# Side-chain changes in a minibinder against a TIGR02265 family protein

An aspartate, a charged residue beside a patch of methionine, valine and leucines, marked the binding site on the target, a TIGR02265 family protein from Archangiaceae. A 64-residue minibinder laid two helices across this surface. All structures and changes in binding described here were computed, not measured.

Target sequence: MPLQKLVFATAVEALFVRELGATLSGVGRRLLRDVGLDLDHPLEVAYPLAQWKAFLRTAAEVLYPHLPSVEAHWWMGIHFVEGYLQTSMGRVLAELAPVLGPRRMLERIGADLSSGNNFSEVRLVEHAPRYVELWMNDVLDDYSSFAAGLILRAQQMAGARNVSVDVWSFDGTAGTFLIRWREAAPRALFG

Starting binder sequence: MTPEELVEAIRELFDEALDDHAAEMRANRERSADSPNSDEINAAFDDATSGFIAQADGYKEILS

Backbone model:
């Protein structure tokens, strides 16, 4: 294992600055600082994956103190997509997602994640036009629910209706998700 | 907004995103220049750049 799994500043900024920055209280910001995320100064260029997971746990506990951790991390996945859409490239994706449609949006998840870390790999198996199996080599949290929330929100952004994301398997690192949705018409780039 | 105006607006957002990415990569390299882990950080930058290029190439194809 020569390469350390790193999460880049772009991903951390999307979630913790752009999406959550206005929501986090002074206590939340102090607790994040205690685990290595100092939101009062420019971000580090990269953070070890273990630190990223500590950031997620800390924010999830602060924001959702009455939810089970698995459910709170599902909301963190939703928030991550919302935060990403506030970045320059995310704004482009927001315009393109309805044009791509739900199926092709799933094909983009691997490449989009790789812009924010050095380790993500995603593989797809299409079982039917609106039913895709997605394997992720690292689900980015300890529960797999972060990735499930992320996938759900990405599908909604692409126009999918009645999206379900079921965790088929999770071994503590890698996960497999079964994704189903109702038909959506991709947005055309022309009139 | 006409379809042509929509495509041009998306291209302008894409160009802005490319400029922002280039500026962020320069800033990240400057912040990491004296790091004791500079080789690992530079490899991470190369990986991130490759991922960004792949993402950008996918978007360019869709826009063409």
């Amino acid at each position: 294992m020569p390469l350390q799994k790193l999460v880049f500043a772009t991903a951390v900024e999307a979630l913790f600055v752009r999406e959550l920055g206005a929501t986090l209280s002074g206590v939340g910001r102090r607790l994040l600082r205690d685990v290595g995320l100092d939101l009062d100064h420019p971000l580090e260029v990269a953070y070890p994956l273990a630190q990223w997971k500590a950031f997620l746990r800390t924010a999830a506990e602060v924001l959702y103190p009455h939810l089970p951790s698995v459910e709170a991390h599902w909301w963190m996945g939703i928030h991550f997509v919302e935060g990403y859409l506030q970045t320059s490239m995310g704004r482009v994706l927001a315009e393109l997602a309805p044009v791509l449609g739900p199926r092709r949006m799933l094909e983009r998840i691997g490449a989009d994640l790789s812009s924010g870390n050095n380790f993500s790999e995603v593989r797809l198996v299409e079982h039917a036009p609106r039913y895709v199996e997605l394997w992720m080599n690292d689900v980015l949290d300890d529960y797999s629910s972060f990735a499930a929330g992320l996938i759900l929100r990405a599908q909604q952004m692409a126009g999918a209706r009645n999206v379900s994301v079921d965790v088929w398997s999770f071994d503590g690192t890698a996960g497999t998700f079964l994704i189903r949705w109702r038909e959506a018409a991709p947005r055309a780039l022309f009139g | 907004m006409t379809p042509e105006e929509l495509v041009e607006a998306i291209r302008e957002l894409f160009d802005e995103a490319l400029d922002d990415h280039a500026a962020e990569m320069r800033a990240n390299r400057e912040r990491s220049a004296d790091s004791p882990n500079s080789d690992e950080i530079n490899a991470a930058f190369d990986d991130a750049t490759s991922g960004f290029i792949a993402q950008a190439d996918g978007y360019k194809e869709i826009l063409s």

Each design was made by mutating the best binder so far, called the incumbent, and was compared with it.

1. Q55V replaced a helix 2 glutamine that hydrogen-bonded to target Y84 and D112 and made a backbone hydrogen bond with target R108. Predicted binding was essentially unchanged, and the starting design remained the incumbent. Valine gave up those bonds and packed against target M89, so hydrophobic contact may have offset the polar loss.

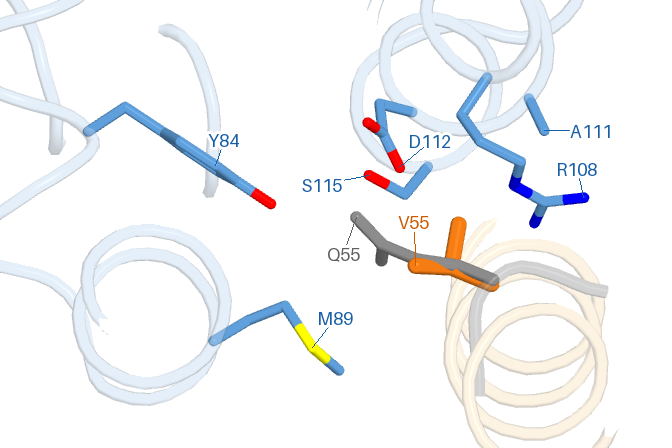
Q55V near target Y84, M89, R108 and D112, with the old side chain gray, the new one orange and target residues blue. In every panel, a dashed line is a polar contact in that particular model; the description keeps to bonds found in a majority of the models.

2. D47S shortened a helix 2 residue that rested against target N118. With this mutation, the complex was predicted to be tighter, and serine was carried forward. It lay against target F8, while binder Q55 gained contact with target S115. A small, neutral side chain probably suited the aromatic neighbor better than a carboxylate, which is costly to remove from water.

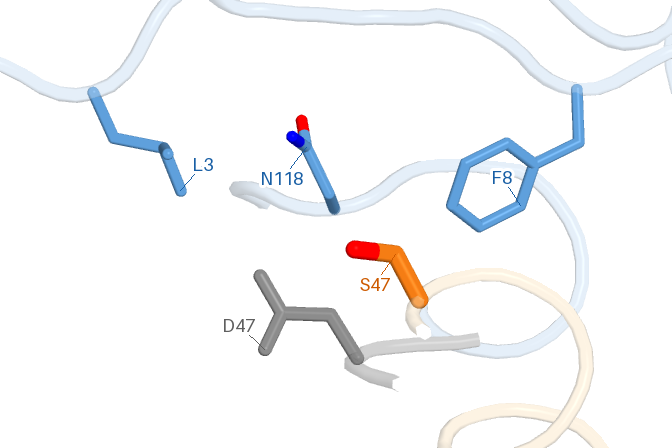
D47S beside target F8 and N118.

3. L13I and R31N in helix 1 were combined with A48I and F52L in helix 2. L13 had grazed target R91, V92 and E95, while the others touched target P42, F8 and M89, respectively. The computed verdict was a greatly impaired binder, and the incumbent stood. No reliable model of the complex emerged, and no single mutation could be blamed.

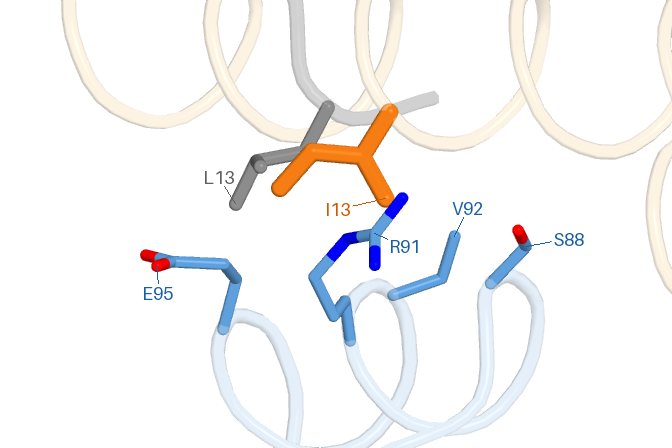
L13I near target R91, V92 and E95.

4. G51R put a long, charged side chain on helix 2, where glycine had scarcely reached target S114 and S115. What it produced was about the same predicted binding, and it was not kept. Arginine hydrogen-bonded to the backbone of target S114, N117, N118 and S120, but binder S47 and Q55 lost their respective contacts with target F8 and M89. Those losses, and the cost of ordering a flexible side chain, may have cancelled the gain.

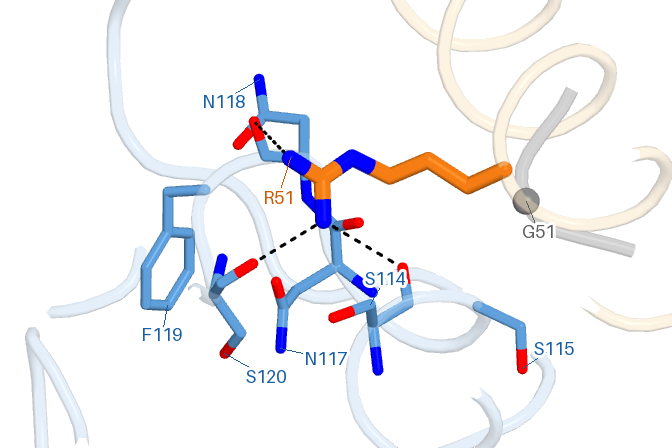
G51R beside target S114, N117, N118 and S120.

5. V7Q changed a helix 1 valine with no consistent target contact. No appreciable change in binding was predicted, so valine stayed. Glutamine reached target F190, but that residue lay in a loop near the chain's end, perhaps too mobile to reward the contact.

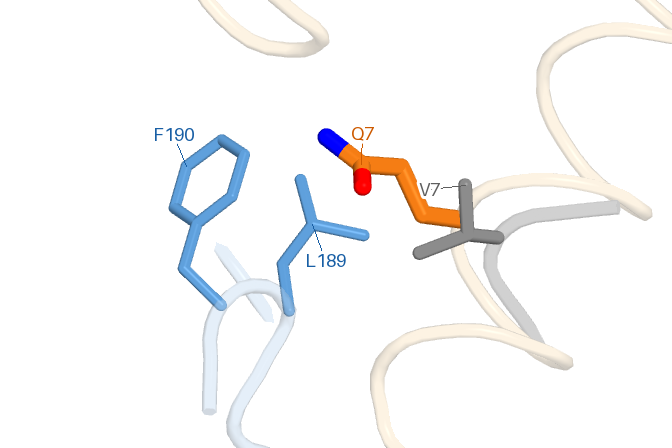
V7Q near target L189 and F190.

6. A56K replaced a helix 2 alanine that only brushed target M89. When lysine was introduced, the predicted complex was weaker, and alanine was retained. The binder could not be placed with confidence, but a long, charged side chain plausibly fitted poorly beside the methionine.

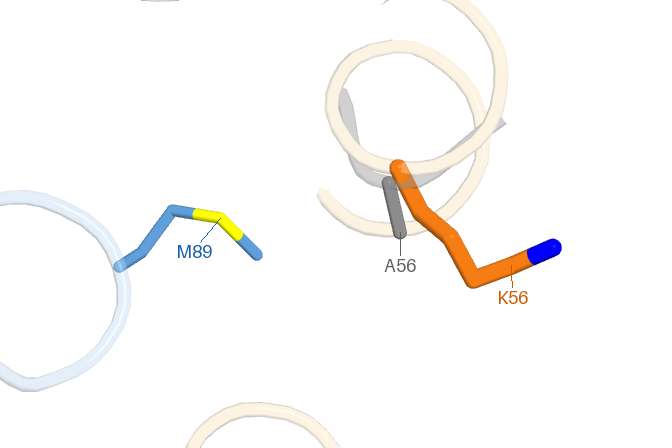
A56K beside target M89.

7. F14W enlarged a helix 1 ring that touched target M89 and V92, and S47V replaced the serine against target F8. The variant was predicted to be a much poorer binder and was set aside. Its position on the target was uncertain, leaving no contacts to explain the result or separate the mutations.

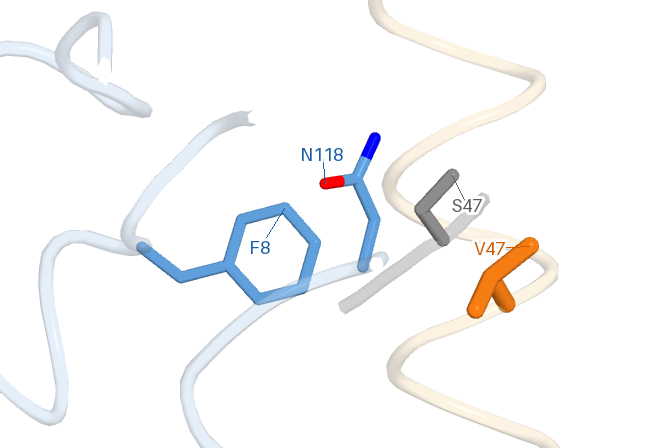
S47V near target F8 and N118.

8. L6N, L13W, S47R and L63V were made together. S47 had touched target F8, and the leucines had only skimmed the target: L6 at E95, V99 and R187, L13 at R91, V92 and E95, and L63 at L96. What the set produced was weaker predicted binding, and it was dropped. Binder N6 met target F190, W13 met target V92, E95 and F190, R47 met target F8, and V63 met target L96. However, binder I10 lost target E95 and L96, suggesting that the new contacts displaced more useful packing.

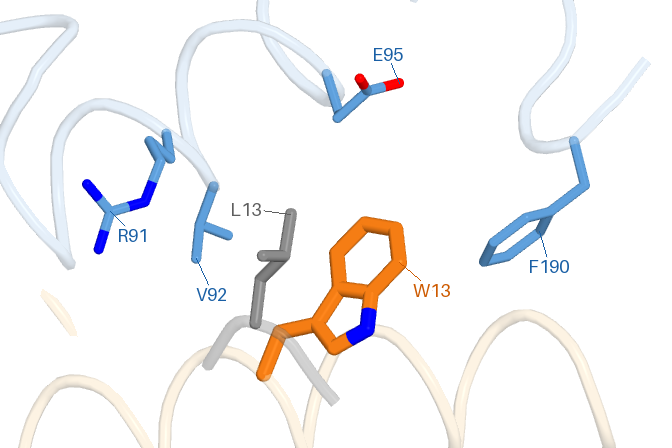
L13W among target R91, V92, E95 and F190.

9. A44I enlarged a helix 2 alanine that hardly reached target L6, F8, V45 and A46. Predicted binding increased, and this design became the incumbent. Isoleucine packed against target L6, F8 and V45, probably filling hydrophobic space that a methyl group had left open.

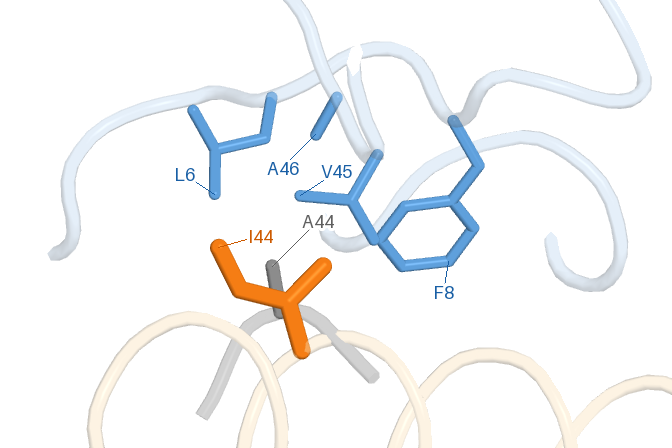
A44I beside target L6, F8, V45 and A46.

10. E24F replaced a helix 1 glutamate that had no steady contact but lay near the like charge of target E13. With phenylalanine in place, the complex was computed to be weaker, so glutamate stayed. The ring packed against target A9 and T10, while binder L63 lost target L96. These contacts did not clearly explain the decline.

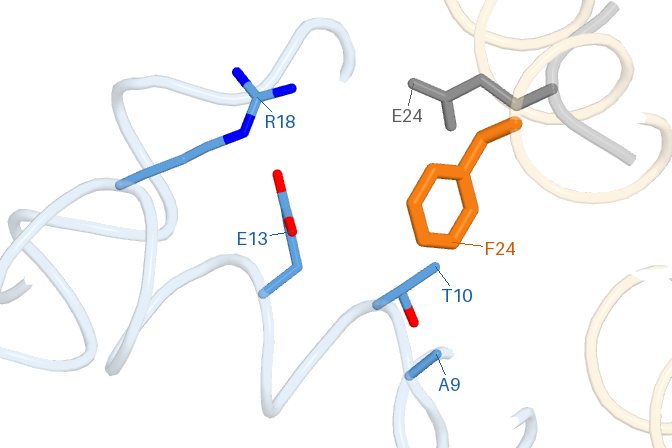
E24F near target A9, T10, E13 and R18.

11. Q55L removed the glutamine that now hydrogen-bonded to target Y84, D112 and S115. The predicted verdict was a severely impaired binder, and glutamine was retained. Leucine packed against target M89, A111 and D112 without those bonds. Since valine had been tolerated in the starting design, lost bonds were probably only part of the cause: the longer leucine may also have covered the charge of target D112 without offering it a partner.

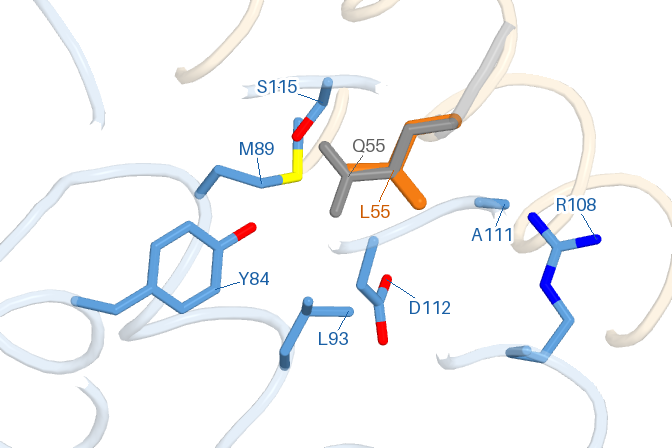
Q55L among target Y84, M89, A111, D112 and S115.

12. F14V, D20Q, Q55H and I62W were combined. F14 had covered target M89, V92, L93 and L96, D20 had grazed target S88, Q55 had held its hydrogen bonds, and I62 had touched target R108. What they produced was far weaker predicted binding, and none was kept. Binder H55 still hydrogen-bonded to target Y84 and D112, with R108 replacing S115 as a partner. V14 kept only target V92, Q20 remained marginal, and W62 touched target L100 and R108. The altered polar geometry may have mattered, but no mutation was isolated.

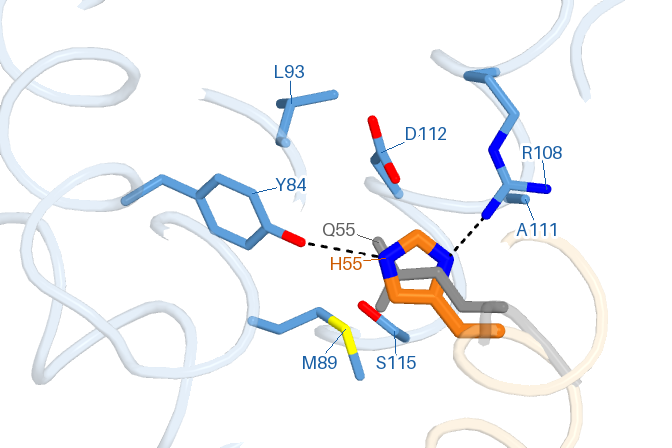
Q55H among target Y84, R108, D112 and S115.

13. Y59F removed the hydroxyl from a helix 2 tyrosine that hydrogen-bonded to target D112 and packed against target L93, L96, L100, M105 and R108. Predicted binding decreased, and tyrosine stayed. Phenylalanine still lay among target M89, V92, L93, L96 and R108, so the missing bond to the aspartate was the likely cause.

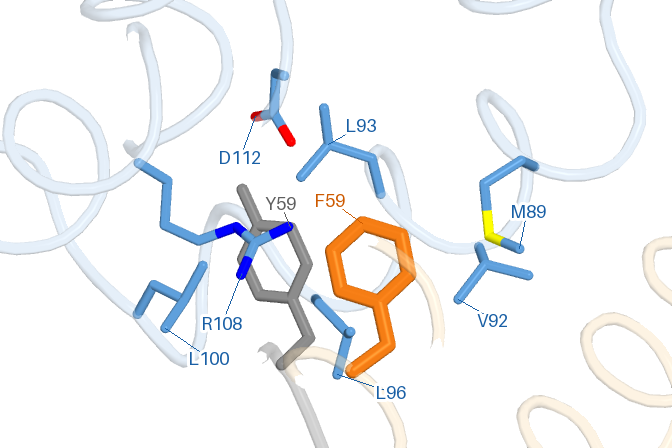
Y59F among target M89, L93, L96, R108 and D112.

14. F14R put a charged residue where the ring had covered target M89, V92, L93 and L96. When arginine was introduced, the modelled complex was tighter, and the design became the incumbent. Arginine touched only target V92, while binder Y59 shifted its contacts from target L100 and M105 to M89 and V92. That shift may have helped, but it also occurred in design 12, so contacts alone did not explain the gain.

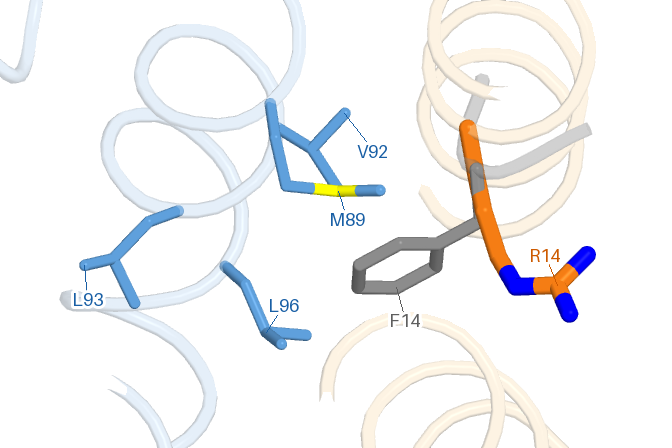
F14R near target M89, V92, L93 and L96.

15. I10M replaced a branched helix 1 residue lying against target E95 and L96. The variant was predicted to be a far poorer binder, and isoleucine was retained. Methionine touched the same residues, leaving the loss unexplained by contacts. The more rigid isoleucine may simply have fitted better.

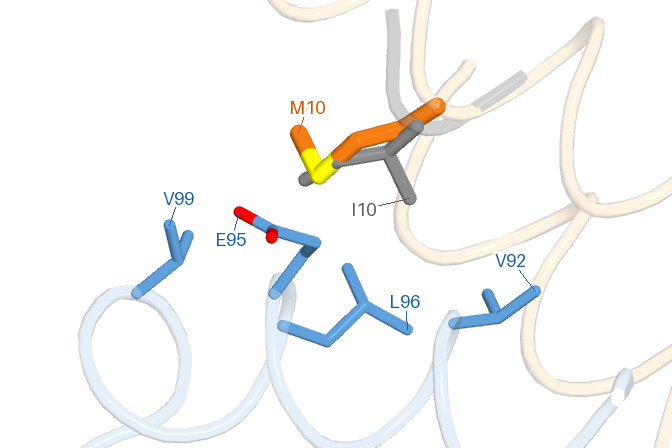
I10M beside target V92, E95, L96 and V99.

16. A56V added bulk to the alanine at the fringe of target M89. What it produced was much weaker predicted binding, and the incumbent stood. Valine packed against that methionine, but binder I10 slipped from target E95 and L96 to V92, which binder R14 no longer touched. Together with A56K, this suggested that position 56 had little room to spare.

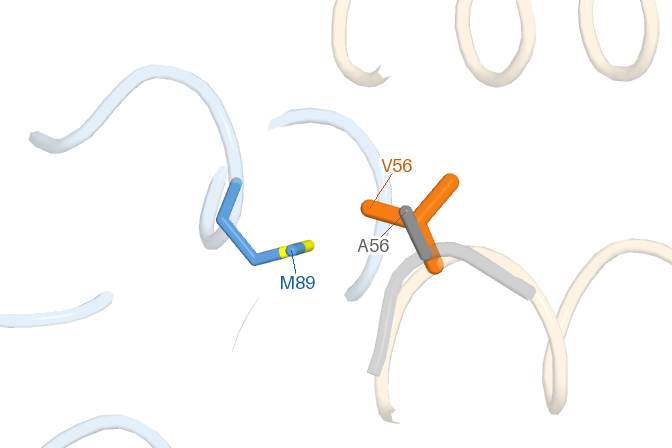
A56V beside target M89.

17. I44V and A48F changed neighboring turns of helix 2, where I44 had touched target L6, F8, V45 and A46, and A48 had touched target F8. Computed binding increased, and both were carried forward. Valine kept only target L6, while the new ring spread over target F8, T10 and V45. The smaller residue may have made room for the larger, although neither mutation was tested alone.

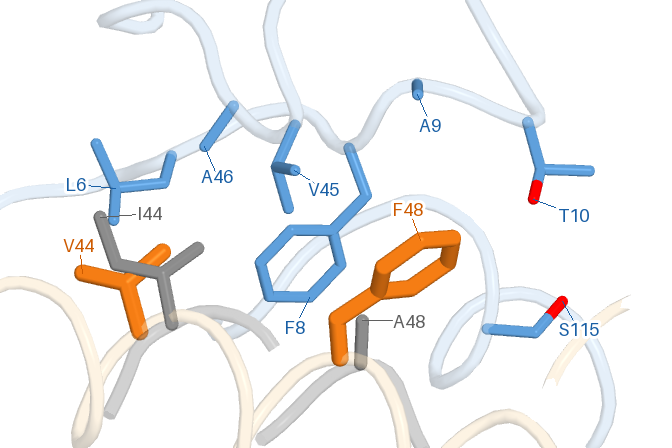
I44V and A48F near target L6, F8, T10 and V45.

18. A9R, F45I, F48Y and L63I were made together. Binder A9 had lacked a steady contact, F45 had touched target V45, F48 had covered target F8, T10 and V45, and L63 had touched target L96. With these mutations, the predicted complex was tighter, and all were kept. Binder R9 formed a salt bridge with target E95, and Y48 retained the ring's packing while reaching target A9 and hydrogen-bonding to the backbone of target T10. I45 still touched target V45, I63 made only glancing contact, and binder E16 paired with target R91. The added polar interactions plausibly helped, but their separate effects were unknown.

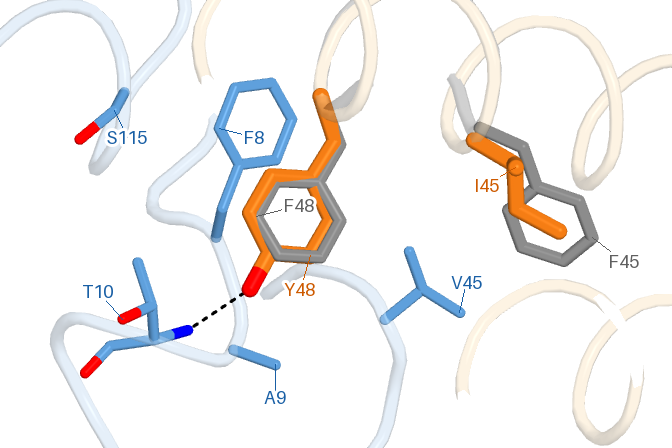
F48Y and F45I near target F8, A9, T10 and V45.

Design 18 was the best overall and was predicted to bind far better than the start. It carried A9R, F14R, A44V, F45I, D47S, A48Y and L63I, and its interface was modelled with confidence.

Final binder sequence: MTPEELVERIRELRDEALDDHAAEMRANRERSADSPNSDEINAVIDSYTSGFIAQADGYKEIIS

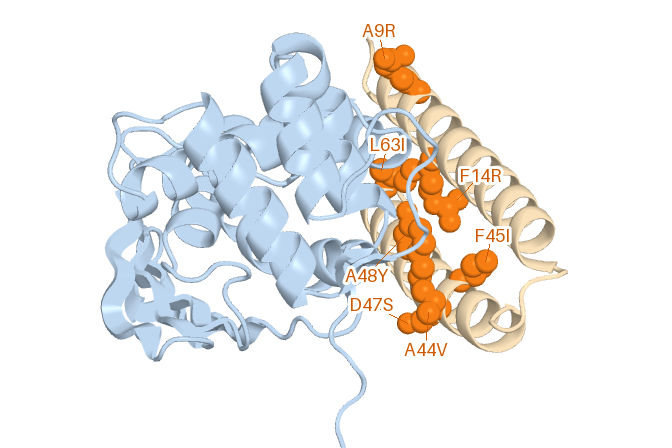
The whole final complex, with the target pale blue, the binder pale orange and side chains that differ from the start as orange spheres.

Around target D112, the predictions favored hydrogen-bonding partners set within hydrophobic packing: glutamine at binder position 55 and tyrosine at 59. Along the target surface from M89 to L96, they favored isoleucine over methionine at binder position 10, arginine over phenylalanine at 14, and a small alanine at 56. Binder F52 rested on target M89, and binder R9 and E16 met opposite charges on target E95 and R91, although none of these was tested alone.

At the patch formed by target L6, F8 and V45, the predictions favored a branched hydrophobic residue at binder position 44, a small neutral one at 47 and, in combination with other mutations, an aromatic ring at 48. They disfavored leucine at 55, added bulk at 56, loss of the hydroxyl at 59 and phenylalanine at 24. Extra contacts from binder positions 7 and 51 brought no predicted benefit.